Nanobody substitutions against a bacterial DUF1428 family protein

The nanobody covers a surface of this bacterial DUF1428 family protein where helices, strands and loops meet. Aromatic and methionine side chains line much of it, with charged residues alongside. All structures and binding outcomes here come from computation, and none has been measured.

Target sequence: MSQYFDAFVIPVPRANLETYKRISKEWGNAHLRHGALYFSDSISDDAKSGKITSFPQAVQLKDDEVIALGWVVYRNKEDRDRISKAVMEDPQLKESMDPSKMPFDGKRMFWGGFESIIGLAGGR

Starting nanobody sequence: EVQLVESGGGLVQAGGSLGLSCSASGLILSEYINGWYRQAPGKQREFVARIYRSGDTDYADTVKGRFTISRDNAKNTVYLQMNSLKPEDTAVYYCSSFGPPFQAYWGQGTLVTVSS

Structure prediction before any mutation:
């Protein structure tokens, strides 16, 4: 079976990065507790605008924002569906699952599920 | 396109009842945490009620015993039944759907005014 992952792209105000990192860590830990293989969240450093499309254009990035790019890796889609449900009901997250306290404009974020077609690992 | 549309707001006398509904298109509400939030003039938006994917519910202390959240999966609609209304319940009420990864969808809001 191919691994499966969710990816998300979020415009995060620079002023809110500490709050965003805390929330992201809580979400990531919840996914790992319920059996996800990996969770990562990163902020943009070298994401240039393009003529037709780019990461900044995809989220209508404002001057005071950075782009968060994150993903969760699962063993397969069945695990992703099960783990996502379990995270949504995790009692340790009830306070963190308040959409009115999210430190970014959710209308400009996007996400999706992906089935891995190639998985290669390099040396460390 | 995801849309959440609230309806049912209006003017009601203190002690009265009002039912709000939130219809969704572009998503299946039962796959998300659904909730109601409210914002009075000059105040921050505050939590009112939430229903989890499991059907379990949570309420703000200020509305417990008076408000009931429910979901009709066949109609893809979430409801808020508000009983024993007080002037302090006057606010714009927003429906919300929330899920991983940090996805929040909001309706445009419906005004509820409770008069003395």
């Amino acid at each position: 079976m191919s691994q499966y992952f969710d990816a998300f792209v979020i415009p995060v105000p620079r002023a809110n990065l500490e709050t965003y990192k805390r929330i992201s860590k809580e979400w990531g830990n919840a996914h790992l507790r319920h059996g996800a293989l990996y969770f990562s969240d990163s902020i943009s450093d070298d994401a240039k605008s393009g003529k037709i499309t780019s990461f900044p254009q995809a989220v209508q990035l404002k001057d005071d924002e950075v782009i968060a790019l994150g993903w969760v890796v699962y063993r397969n889609k069945e695990d992703r569906d099960r783990i996502s449900k379990a995270v949504m009901e995790d009692p340790q997250l009830k306070e963190s699952m308040d959409p009115s306290k999210m430190p970014f404009d959710g209308k400009r974020m996007f996400w999706g599920g992906f089935e891995s077609i190639i998985g290669l690992a390099g040396g460390r | 396109e995801v849309q959440l549309v609230e309806s049912g707001g209006g003017l009601v006398q203190a002690g009265g009842s009002l039912g709000l509904s939130c219809s969704a298109s572009g998503l299946i509400l039962s796959e998300y945490i659904n909730g109601w939030y409210r914002q009075a003039p000059g105040k921050q938006r505050e939590f009112v009620a939430r229903i989890y994917r499991s059907g379990d519910t949570d309420y703000a202390d200020t509305v417990k015993g008076r408000f009931t959240i429910s979901r009709d999966n066949a109609k893809n609609t979430v409801y808020l039944q508000m009983n024993s209304l007080k002037p302090e319940d006057t606010a714009v009420y927003y429906c919300s759907s929330f899920g991983p990864p940090f996805q929040a969808y909001w309706g445009q809001g419906t005004l509820v005014t409770v008069s003395s």

Residues are numbered sequentially along each chain, not by an antibody scheme. Each design is made from the current lead and compared with it, beginning with the starting nanobody.

The first design puts arginine in place of Ala104, a CDR3 residue that rests against the target's Pro99. Predicted affinity for the target worsens. No reliable pose emerges, so it is only a guess that a long, charged side chain fits poorly here.

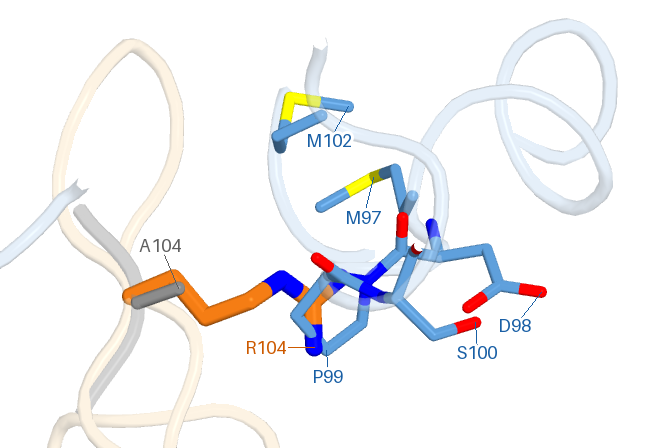
Arginine (orange) in place of Ala104 (gray), overlaid on the lead's pose near target Met97, Asp98 and Pro99 (blue). The close-ups each come from a single predicted structure, whose polar contacts are dashed; the text goes by what most predictions agree on, which may be fewer bonds.

Next comes arginine in place of Ser54 in CDR2, whose backbone hydrogen-bonds to the target's Glu89. The modelled interaction is essentially undisturbed. Arginine lies against Glu89 without a salt bridge or the backbone bond, perhaps an even trade. The lead stays.

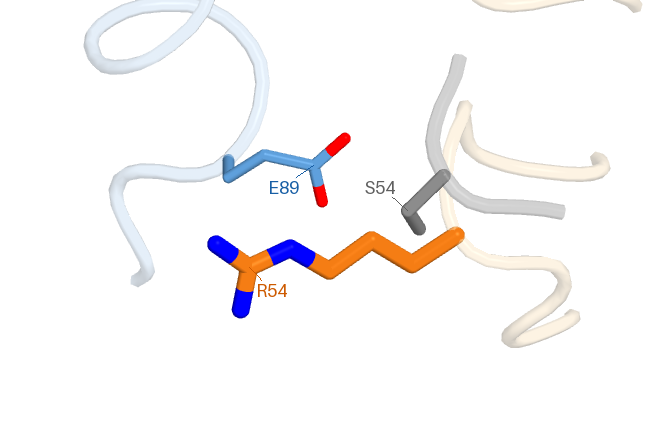
Arginine in place of Ser54, beside target Glu89.

One design combines isoleucine in place of Arg50 in CDR2 with lysine in place of Ser96 in CDR3. The old residues only graze the target's Lys94 and Pro99, respectively. Here the pair lowers predicted binding sharply. The binder cannot be placed with confidence, and neither substitution can be singled out.

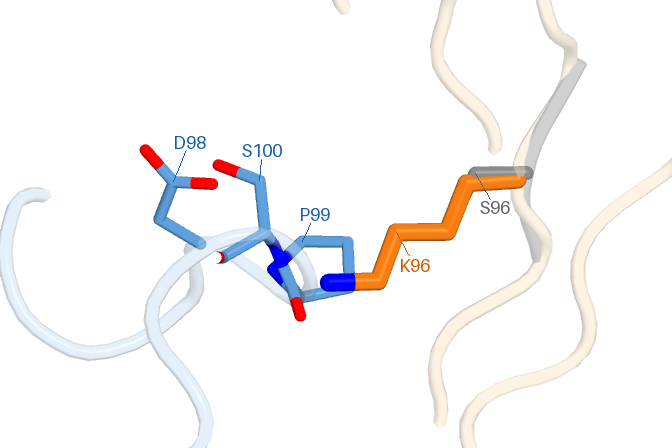
Lysine in place of Ser96, overlaid on the lead's pose near target Asp98, Pro99 and Ser100.

Tyrosine in place of Arg50 changes that light contact with the target's Lys94 on its own. Applied to the lead, it yields a looser binder in the prediction. The pose is again uncertain. Arginine may matter more than its faint contact suggests, but the contacts do not show why.

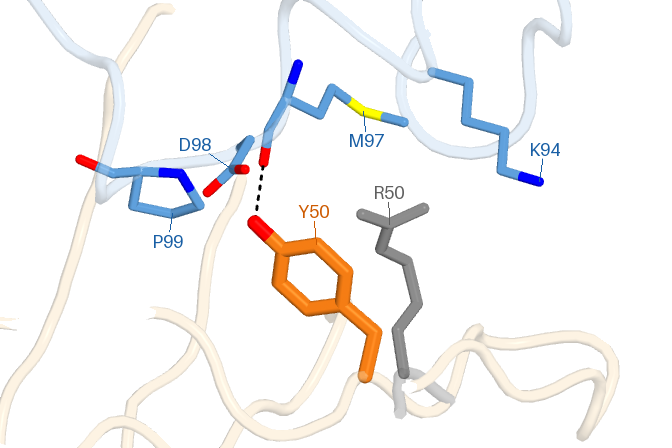
Tyrosine in place of Arg50, with target Lys94, Met97, Asp98 and Pro99.

Tyrosine in place of Arg50 is then paired with leucine in place of Ala104, the residues next to target Lys94 and Pro99. If both were made, binding would probably be compromised. There is no dependable pose, and since tyrosine alone is already unfavorable, leucine's effect remains unknown.

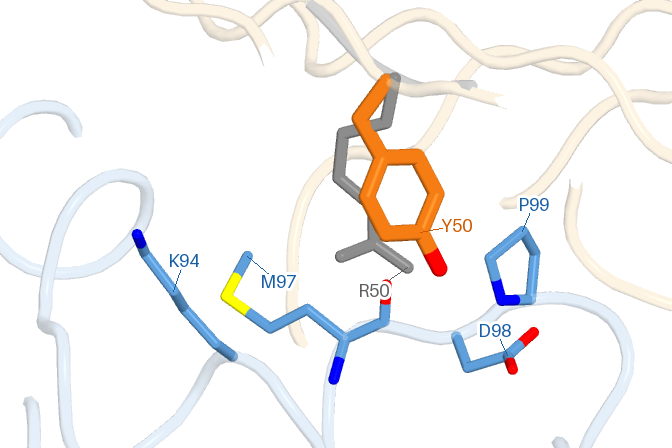
Tyrosine in place of Arg50, overlaid on the lead's pose near target Lys94, Met97, Asp98 and Pro99.

Glutamate in place of Pro101 alters a CDR3 residue that sits on the target's strand residues Phe8 and Trp111. This variant shows about the same computed affinity. Glutamate keeps Phe8 and hydrogen-bonds to the target's His31, but lies close to the like-charged Asp6. Gains and penalties may cancel, and the starting nanobody remains the lead.

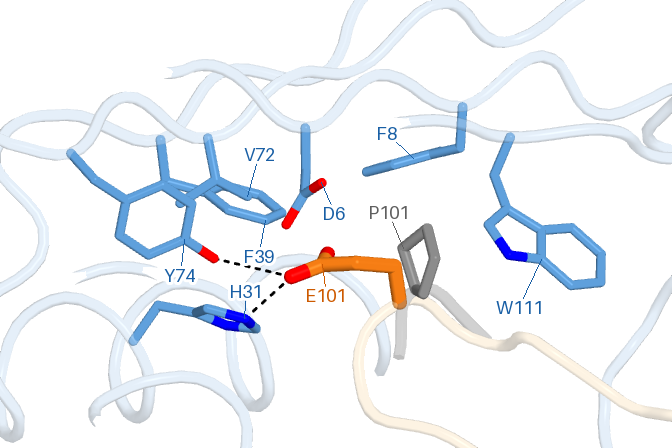
Glutamate in place of Pro101, with target Asp6, Phe8, His31 and Trp111.

In CDR2, tyrosine goes in place of Arg53, which lies along the target's helical Lys85 and Met88. Predicted affinity improves. Tyrosine keeps both contacts, adds packing and a backbone hydrogen bond with target Glu89, and removes a positive charge beside Lys85. A neutral ring plausibly suits this helix face better. This design becomes the current lead.

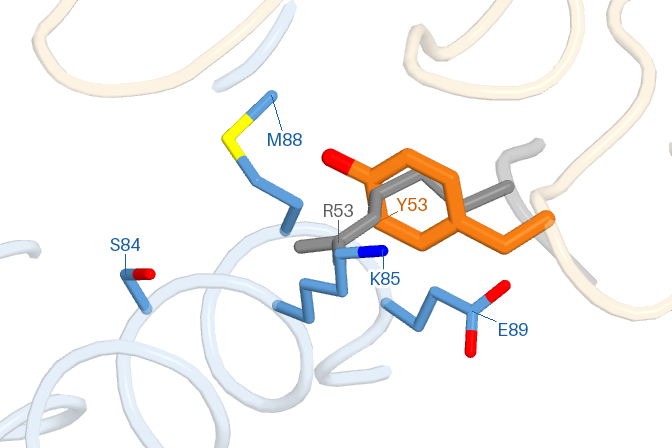
Tyrosine in place of Arg53, against target Lys85, Met88 and Glu89.

The following design has threonine in place of Tyr53 and tryptophan in place of Phe98. Tyr53 covers target Lys85, Met88 and Glu89, while Phe98 in CDR3 touches target Met88, Met97 and Pro99. With these substitutions, the modelled interaction is undermined. Threonine hydrogen-bonds to Glu89 but gives up the packing, and tryptophan trades Met88 for the target's Met102. Lost cover of Met88 may be the cost, though the two effects cannot be separated.

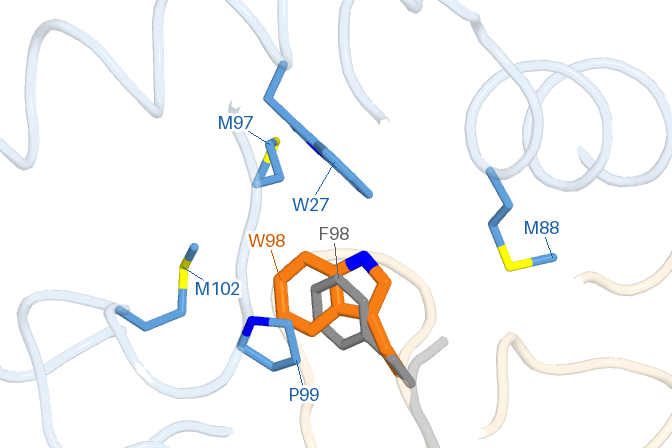
Tryptophan in place of Phe98, among target Trp27, Met88, Met97, Pro99 and Met102.

Phenylalanine in place of Ile33 is tried with histidine in place of Ser54. Ile33 in CDR1 contacts target Met88, and Ser54 makes its backbone bond to target Glu89. Here predicted binding falls steeply. Phenylalanine reaches both Met88 and Met97, but histidine only brushes Glu89, and the binder's Tyr53 loses its Met88 contact and backbone bond. The added bulk, from either residue, may push CDR2 off the helix.

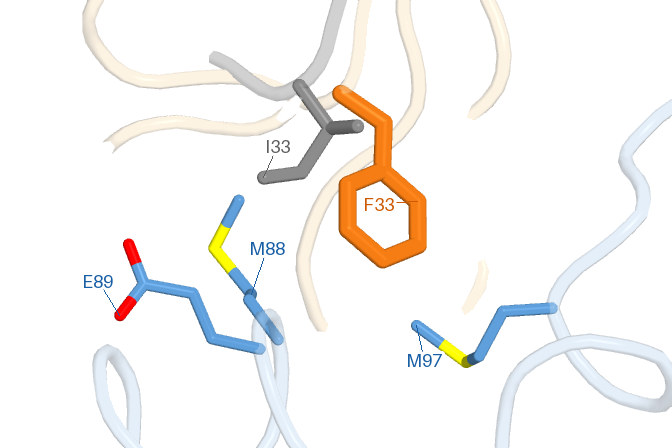
Phenylalanine in place of Ile33, near target Met88, Glu89 and Met97.

Tryptophan in place of Phe102 enlarges a CDR3 residue in a hydrophobic pocket formed by target Phe8, Ile10, Ile23, Trp27, Met102, Phe104 and Met109. It yields a binder predicted to be about equivalent to the current lead. The larger ring gains Tyr20 and Ser24 while losing Ile23 and Met109, so the pocket seems to accept either aromatic. The lead is unchanged.

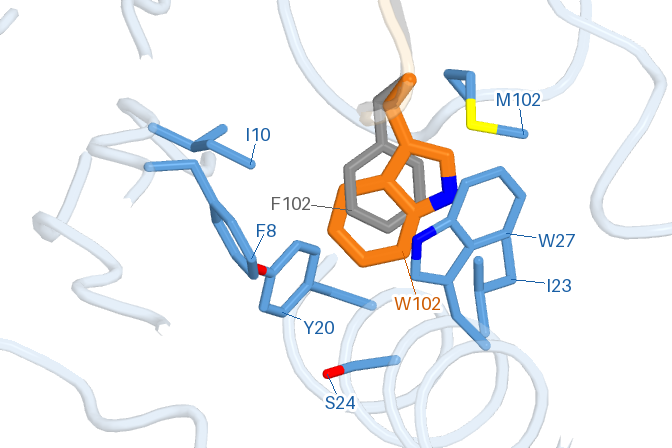
Tryptophan in place of Phe102, surrounded by target Phe8, Ile10, Tyr20, Ile23 and Trp27.

Tryptophan in place of Phe102 returns in that pocket, now with histidine in place of Pro100, a CDR3 residue touching target Ser84 and Met88. If both were made, binding would probably be improved. Histidine keeps those contacts, reaches target Trp27 and hydrogen-bonds to target His31. The binder's Arg50 also gains a hydrogen bond to the backbone of target Met97. Since tryptophan alone changes little, histidine likely supplies the gain, by itself or in cooperation with it. Both carry forward in the new lead.

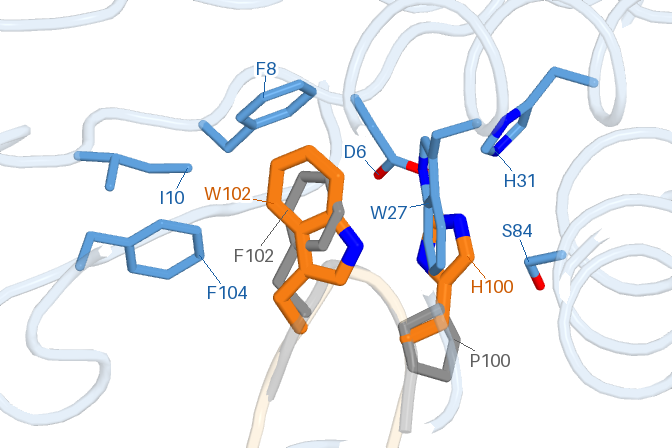
Histidine in place of Pro100 and tryptophan in place of Phe102, with target Phe8, Trp27, His31 and Ser84.

Another design puts glycine in place of the binder's Ser96, which just reaches target Pro99, and leucine in place of Phe98, which lies on target Met88, Met97 and Pro99. The variant shows a loss in computed affinity. Leucine keeps the same partners, glycine makes no lasting contact, and the binder's Arg50 lets go of Met97. A smaller side chain or a more flexible backbone could each loosen the fit.

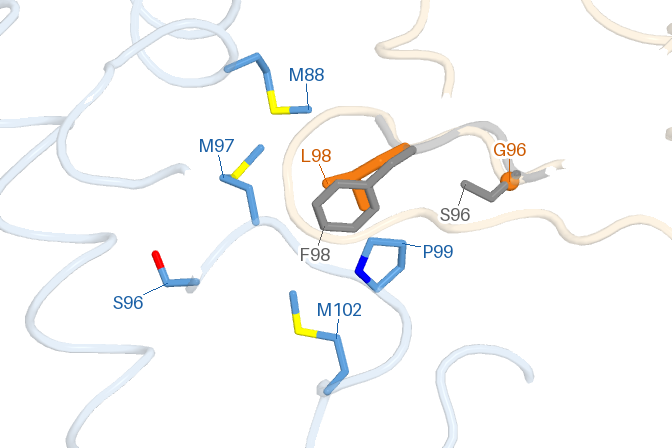
Leucine in place of Phe98 and glycine in place of Ser96, near target Met88, Met97 and Pro99.

Histidine then goes in place of both Tyr53, on target Lys85, Met88 and Glu89, and Phe98, on target Met88, Met97 and Pro99. Predicted affinity worsens greatly. His53 retains only Met88, and His98 hardly reaches Met97 and Pro99. Smaller, more polar rings appear to cover these surfaces poorly, though the share of each is unknown.

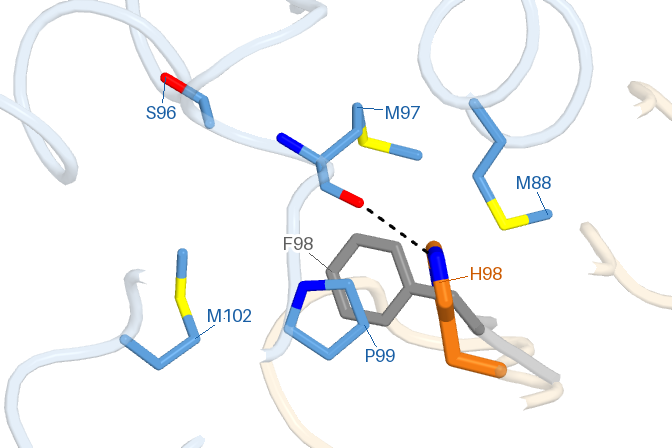
Histidine in place of Phe98, near target Met88, Met97, Pro99 and Met102.

Phenylalanine in place of Pro101 changes a residue that, in the current lead, contacts only the target's Trp111. Due to this substitution, the modelled interaction is strongly reinforced. The ring spreads across target Asp6, Phe8, Val72 and Trp111, probably filling a largely nonpolar patch of the strands that proline leaves open. The binder's His100 loses its hydrogen bond to target His31, so that bond seems dispensable. This design takes over as the lead.

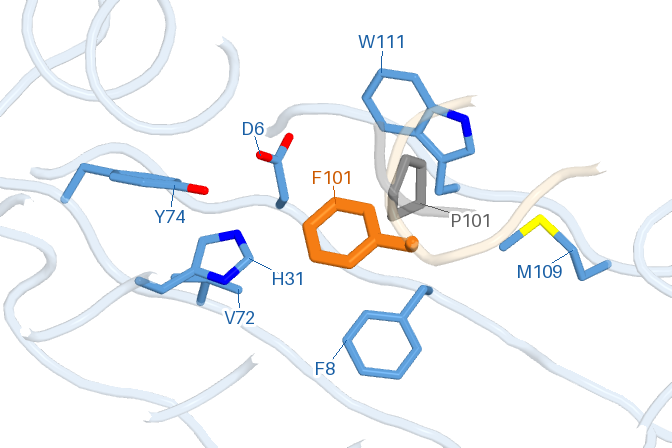
Phenylalanine in place of Pro101, against target Asp6, Phe8, Val72 and Trp111.

Histidine in place of Phe101 tests a different ring against target Asp6, Phe8, Val72 and Trp111. Here the substitution lowers predicted binding. Histidine hydrogen-bonds to Asp6 and keeps Trp111, but loses Phe8 and Val72, and the neighboring binder residue Trp102 also loses Phe8. The polar bond apparently does not repay the lost packing.

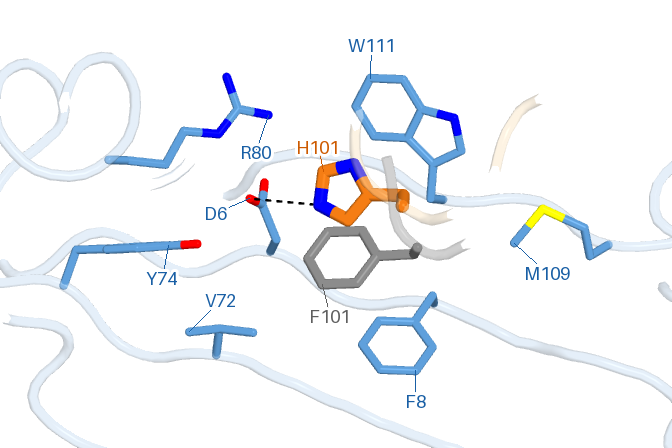
Histidine in place of Phe101, with target Asp6, Phe8, Val72 and Trp111.

Arginine in place of Phe101 brings a positive charge to the same patch of target Asp6, Phe8, Val72 and Trp111. The result is expected to be a looser binder than the current lead. Arginine forms a salt bridge with Asp6 but sits near the target's Arg80, and contact with Phe8 and Val72 is again lost. Nonpolar cover seems worth more here than charge pairing.

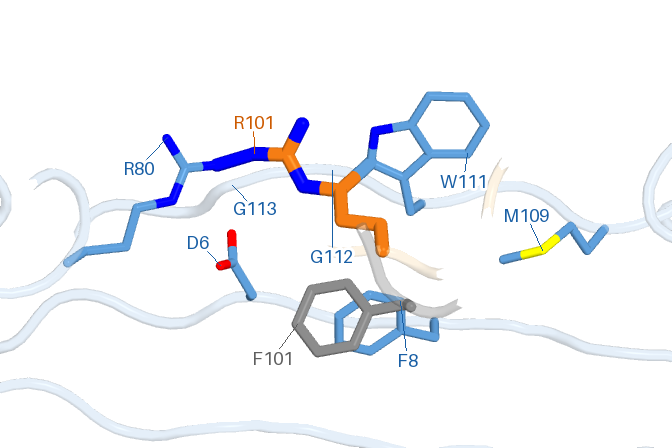
Arginine in place of Phe101, with target Asp6, Phe8, Arg80 and Trp111.

The best design overall carries tyrosine in place of Arg53, histidine in place of Pro100, phenylalanine in place of Pro101 and tryptophan in place of Phe102. It is predicted to bind far better than the starting nanobody, with a confidently modelled interface.

Final nanobody sequence: EVQLVESGGGLVQAGGSLGLSCSASGLILSEYINGWYRQAPGKQREFVARIYYSGDTDYADTVKGRFTISRDNAKNTVYLQMNSLKPEDTAVYYCSSFGHFWQAYWGQGTLVTVSS

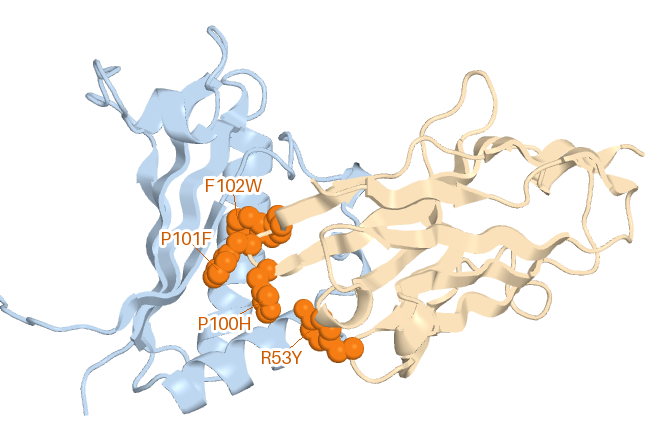
The final complex, with the target pale blue, the binder pale orange and the substituted side chains as orange spheres.

For this target, the predictions favor a CDR3 rich in aromatic rings. Binder position 101 does best with phenylalanine over target Phe8, Val72 and Trp111. Position 102 accepts phenylalanine or tryptophan in the pocket bounded by target Phe8, Ile10 and Trp27. Histidine at 100, tested only alongside Trp102, suits the surface by target Ser84 and Met88. The binder's Phe98 is best kept on target Met97 and Pro99, although its replacements all come with a second substitution. In CDR2, the predictions favor tyrosine at 53 along target Lys85, Met88 and Glu89, backbone hydrogen bonds to Glu89, and Arg50 retained beside target Met97.

They argue against trading the packing at 101 for a polar bond to target Asp6, against arginine at 104, and against enlarging positions 33 and 54 together. Across these designs, close cover of the target's aromatic and methionine side chains appears to count for more than added charge.